# Nanobody swaps against a regulatory protein

The target, a regulatory protein: MVNTSKLEGRIRECGYTMAFVATQLGISRQAFRLKRSGKRQFTGYEIKVLSDLLHIDSIEEMKDFFLN

The starting nanobody, numbered sequentially: QVKLQQSGGGLVQPGGSLRLSCAASESTSSKSVTGWYRQAPGNQRELVATILSSGIINYADSVKGRFTISRDNAKNTVYLQMNNLEPGDTAVYYCNLHRPPGKRGPEQYWGQGTQVTVSS

Predicted structure:
Amino acid sequence: MVNTSKLEGRIRECGYTMAFVATQLGISRQAFRLKRSGKRQFTGYEIKVLSDLLHIDSIEEMKDFFLN
Amino acid sequence: QVKLQQSGGGLVQPGGSLRLSCAASESTSSKSVTGWYRQAPGNQRELVATILSSGIINYADSVKGRFTISRDNAKNTVYLQMNNLEPGDTAVYYCNLHRPPGKRGPEQYWGQGTQVTVSS
């Protein structure tokens, strides 16, 4: 469901660490690792924060990251 | 290239207030993510506050309740209002801007730095 490679690539493209992104989501680094690997789902709020932080601006792009 | 011009630092007594400004040389669009960082002598640069493109704000625990980040898009300026300053807030403060990635990759800009000194 989550495209792990695409998500991690966009985070690095934006110049953020995984720790920084986890902080913005209000979750632990371990919880973020589980979610981006697809072992646990992101909440709607977390997808909103990620979309804002990573400049995911369209429904088409959002589907590519999270509904693949 | 976007240039970030900072102003507003200085020397203040404990309990005092300062407002930092960071003006961008061109429009920073509603898609930009901006923030403030600080670096004390001998320490690594640390996050103070960010404001996301949607207006979502995050603060470091050490400044929550005392500092306020804000943005004036008409002036291409981001502010940091610092209240109840403590000696531990002494640092060089840097503003930071992230623009959406373009064909050339991510664009990140830093201001020149503004010294804030809190001493009795």

All structures and binding effects here are computed, not measured, and may be mistaken.

## S53T

S53T leaves predicted binding essentially unchanged. With either serine or threonine at this CDR2 position, the model cannot place the nanobody reliably, so the starting sequence remains the working design.

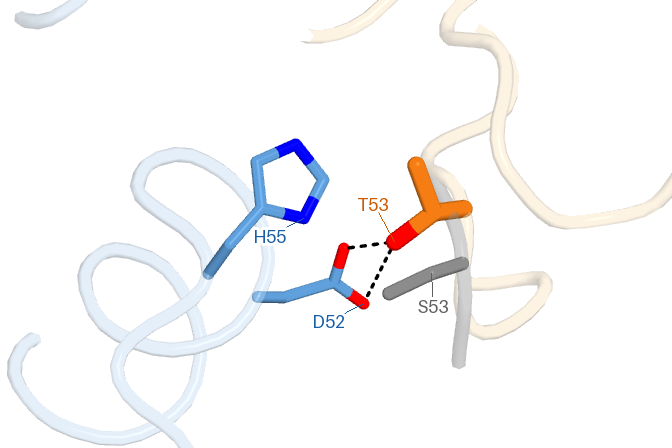
S53T near target Asp52 and His55, with the old side chain gray, the new one orange and target residues blue. Throughout, dashed lines are the polar contacts of just the one model drawn; a bond that most other predictions lack is treated as absent in the text.

## S54R

The S54R mutant is predicted to bind more tightly and becomes the working design. A credible complex now emerges: Arg54 in CDR2 lies against target Asp52, makes a backbone hydrogen bond with it, and forms a salt bridge with target Asp57. A long, positive side chain plausibly suits this acidic patch.

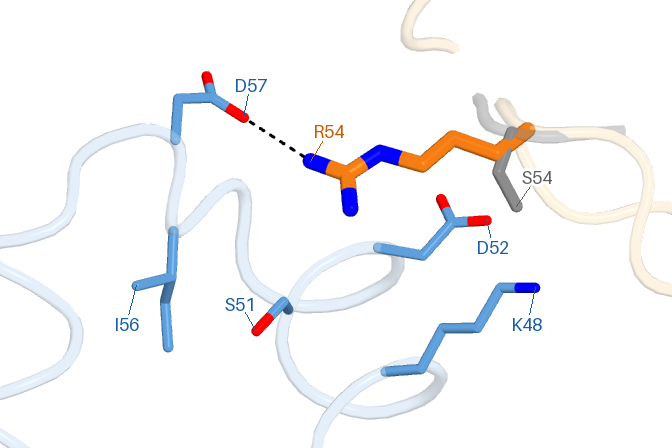
S54R beside target Ser51, Asp52 and Asp57.

## S53W+N58S

S53W+N58S is predicted to impair binding and is dropped. Previously, binder Ser53 hydrogen-bonded to target Asp52, and binder Asn58 to target Gln24. The mutant has no dependable placement, and either swap could be responsible.

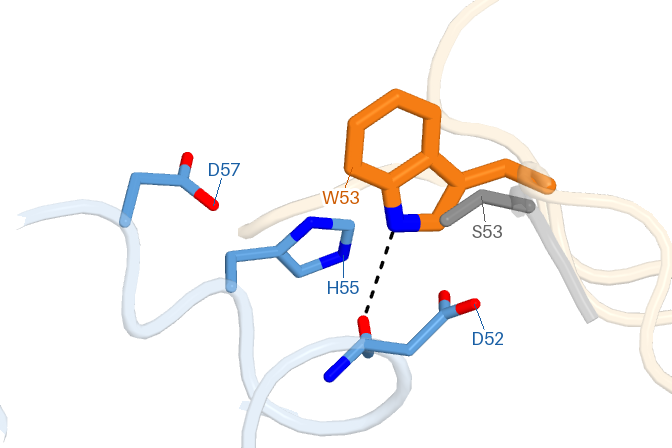
S53W near target Asp52, His55 and Asp57.

## N58W

With N58W, the nanobody is much more likely to bind, by the model, and the swap is kept. Trp58 in CDR2 trades asparagine's hydrogen bond to target Gln24 for one to the target's Thr23 backbone, and rests against both residues. Its broad ring probably covers this helix better. Framework Leu47 also gains contact with target Phe20.

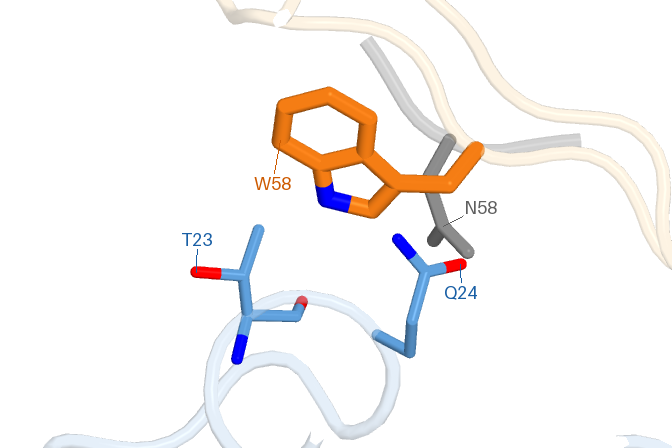
N58W beside target Thr23 and Gln24.

## H98N

Predicted binding weakens with H98N, so His98 stays in CDR3. Both side chains touch target Tyr16, leaving no clear local explanation. The cost may lie elsewhere, as binder Ser53 and Trp58 lose hydrogen bonds to the target backbone.

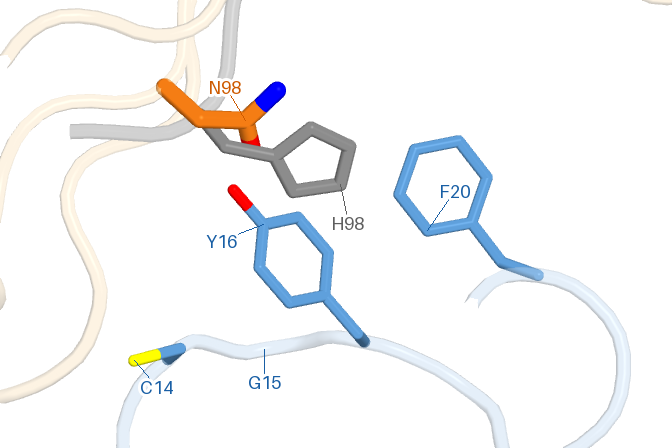
H98N near target Cys14, Gly15 and Tyr16.

## L52D+G55L

L52D+G55L is predicted to impair binding severely and is discarded. Binder Leu52 had nestled against target Asp52 and Leu53, while binder Gly55 only grazed Asp52. Now the model finds no convincing arrangement. Charge repulsion from the new aspartate or crowding by the new leucine could explain this.

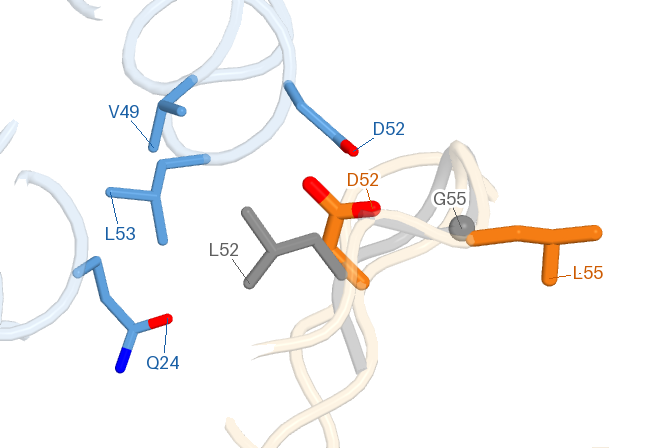
L52D+G55L laid onto the earlier pose, near target Asp52 and Leu53.

## R54F

The R54F mutant is predicted to bind far more weakly, so Arg54 remains. Phenylalanine preserves the contact and backbone hydrogen bond with target Asp52, but loses the salt bridge to target Asp57 and the hydrogen bond to the target's Ile56 backbone. Bulk alone seems insufficient here.

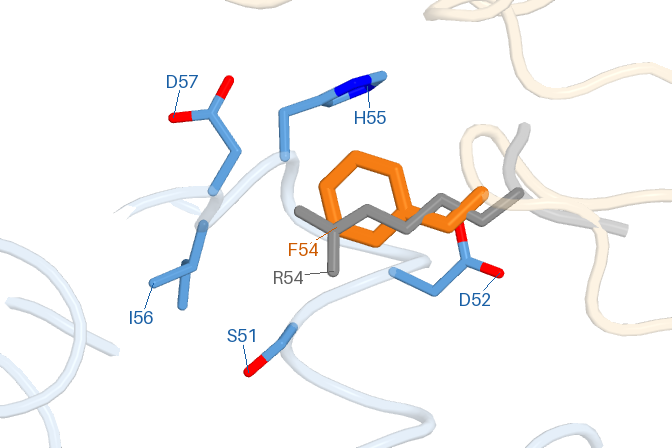
R54F beside target Asp52, Ile56 and Asp57.

## P100Y

P100Y is predicted to improve binding and joins the working design. In CDR3, Pro100 touched only target His55. Tyr100 keeps that contact, extends to target Glu13 and Cys14, and hydrogen-bonds to Glu13. A ring with a polar tip appears well matched to this partly charged surface.

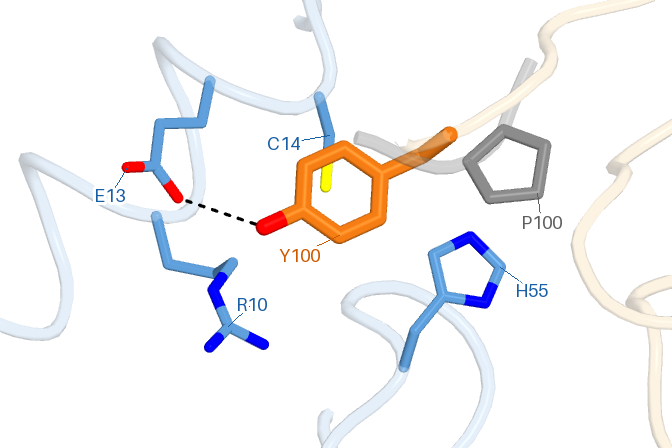
P100Y among target Glu13, Cys14 and His55.

## Y100R

By the model, Y100R makes binding less likely, and tyrosine is retained. Arg100 still touches target His55 but abandons Glu13 and Cys14. It forms a salt bridge with target Asp57 while binder Lys31 loses its own, so the new charge may merely displace an existing partner.

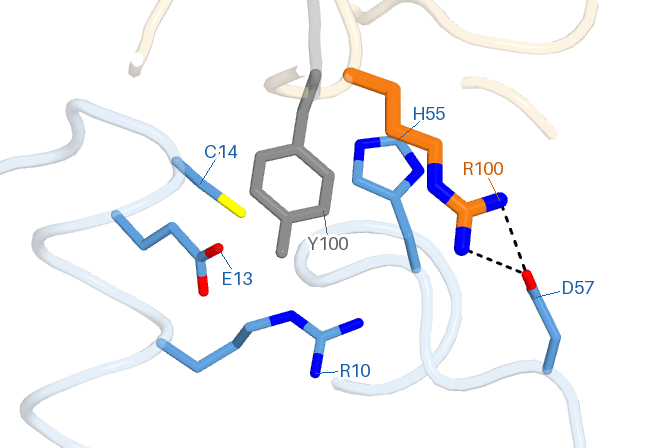
Y100R near target Glu13, Cys14, His55 and Asp57.

## G55T+P106Q

Much weaker binding is predicted for G55T+P106Q, which is set aside. Binder Gly55 had sat at the edge of target Asp52, and Pro106 in CDR3 had covered target Glu13, Cys14 and Gly15. The mutant cannot be positioned with confidence, and the effects of its swaps cannot be separated.

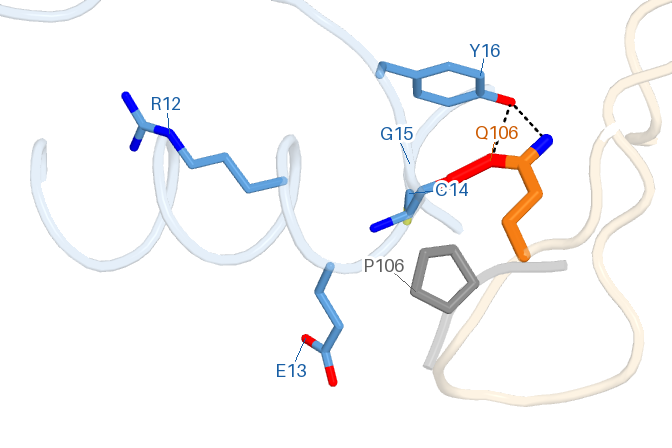
P106Q near target Glu13, Cys14 and Gly15.

## K31R+V33N

The CDR1 mutant K31R+V33N is predicted to bind more tightly, and both swaps carry forward. Arg31 preserves lysine's contact with target His55 and salt bridge to Asp57, although it sits near the target's positive Arg10. Where Val33 only brushed target Tyr16 and Leu53, Asn33 hydrogen-bonds to Tyr16 and the Leu53 backbone. Binder Gly55 and His98 also gain hydrogen bonds. Asparagine's polar fit is an appealing explanation, but neither swap is tested alone.

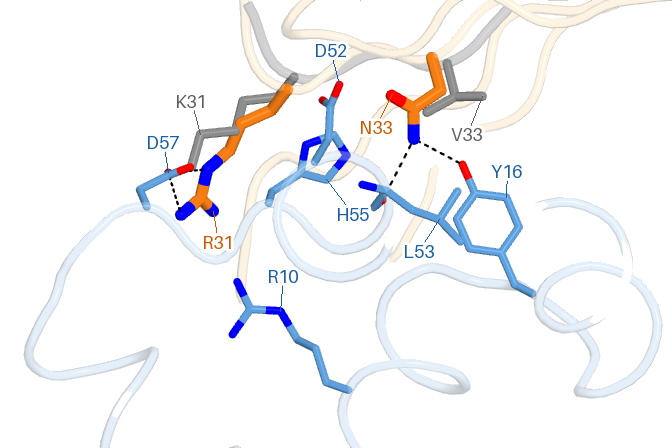
K31R+V33N among target Arg10, Tyr16, Leu53, His55 and Asp57.

## N33V+R54T

N33V+R54T makes binding far less likely, by the model, and neither swap is kept. Valine gives up the hydrogen bonds of binder Asn33. Thr54 hydrogen-bonds to target Asp52 but lacks arginine's links to target Ser51, Ile56 and Asp57. Both losses may contribute.

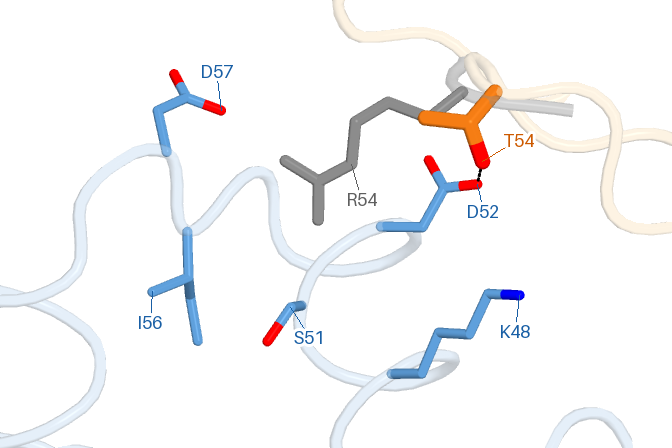
R54T beside target Ser51, Asp52, Ile56 and Asp57.

## G55S

G55S is predicted to impair binding greatly, so glycine stays. The backbone hydrogen bond from binder Gly55 to target Asp52 disappears, leaving serine only a glancing contact, and binder Asn33 loses its bond to target Tyr16. The loop may need a backbone shape that glycine adopts most easily, which would also fit the earlier paired mutants carrying leucine or threonine here.

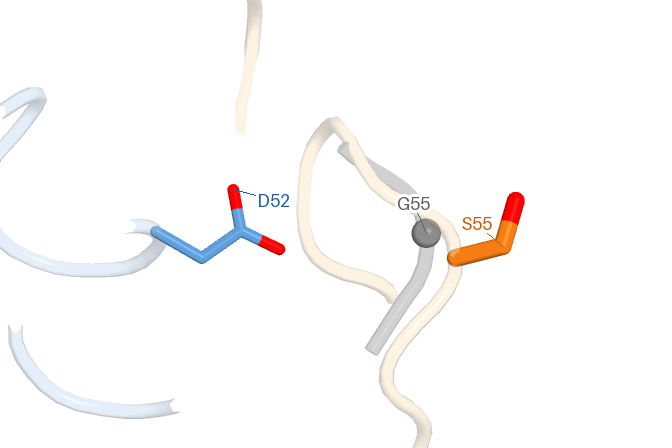
G55S next to target Asp52.

## R54S

Reverting with R54S gives a mutant predicted to bind much more weakly, and the working design stands. Ser54 hydrogen-bonds to target Asp52 but no longer engages target Ser51, Ile56 or Asp57. Together with the phenylalanine and threonine mutants, this suggests that the position needs arginine's reach, charge and hydrogen-bond donors.

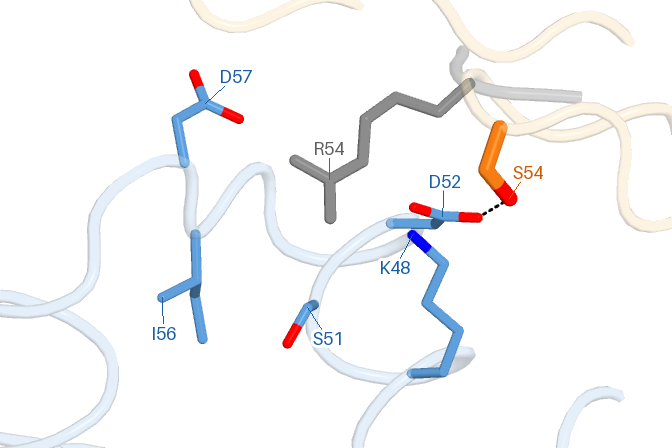
R54S beside target Ser51, Asp52, Ile56 and Asp57.

## L52P

The model rates L52P far less likely to bind, so leucine is retained. The nanobody shifts on the target, and binder Pro52 meets target Phe20 instead of Asp52 and Leu53. Binder Asn33 loses its hydrogen bonds to target Tyr16 and Leu53. Proline's short, rigid ring may be unable to hold CDR2 in place.

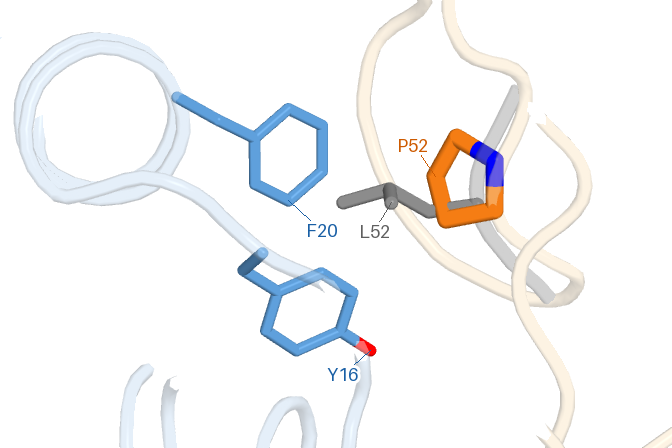
L52P near target Tyr16 and Phe20, with the old binder laid onto the new pose.

## R31Q+S53G

For R31Q+S53G, predicted binding is far weaker, and the pair is dropped. Gln31 makes a backbone hydrogen bond with target His55 and removes the like-charge pairing with target Arg10, but forfeits the Asp57 salt bridge. Binder Gly53 keeps its backbone bond to target Asp52, while binder Gly55 and Ile56 lose theirs. Lost charge, a looser loop or both could be responsible.

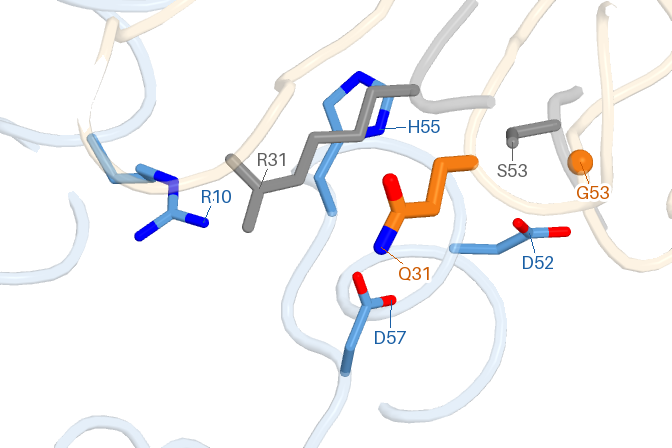
R31Q+S53G near target Arg10, Asp52, His55 and Asp57.

## The resulting design

The best design carries K31R+V33N+S54R+N58W+P100Y. It is predicted to bind far more tightly than the start, with a confidently modelled interface.

Its sequence: QVKLQQSGGGLVQPGGSLRLSCAASESTSSRSNTGWYRQAPGNQRELVATILSRGIIWYADSVKGRFTISRDNAKNTVYLQMNNLEPGDTAVYYCNLHRYPGKRGPEQYWGQGTQVTVSS

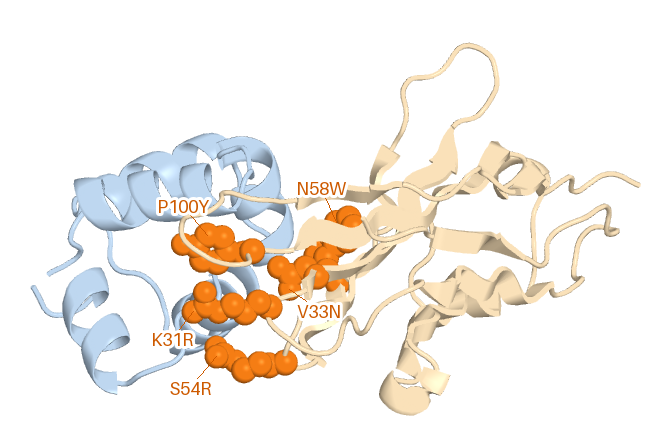
The final complex, with the target pale blue, the binder pale orange and side chains that differ from the start as orange spheres.

## What this target wants

The predictions favor a CDR2 loop whose backbone, from binder Ser53 through Ile56, hydrogen-bonds to target Asp52. That arrangement appears to need hydrophobic leucine at binder position 52 and glycine at 55. Arginine at 54 is strongly favored for reaching target Asp57. A positive side chain at 31 shares that acid, and asparagine at 33 bonds to target Tyr16 and Leu53, though the evidence for these two comes from paired swaps.

Around this center, the model prefers rings on the binder: tryptophan at 58 against target Thr23 and Gln24, histidine at 98 against target Tyr16, and tyrosine at 100 spanning target Glu13, Cys14 and His55.

The predictions argue against proline at binder position 52, short or nonpolar replacements for Arg54, even a small side chain at 55, asparagine at 98, and an arginine at 100 that may compete for target Asp57.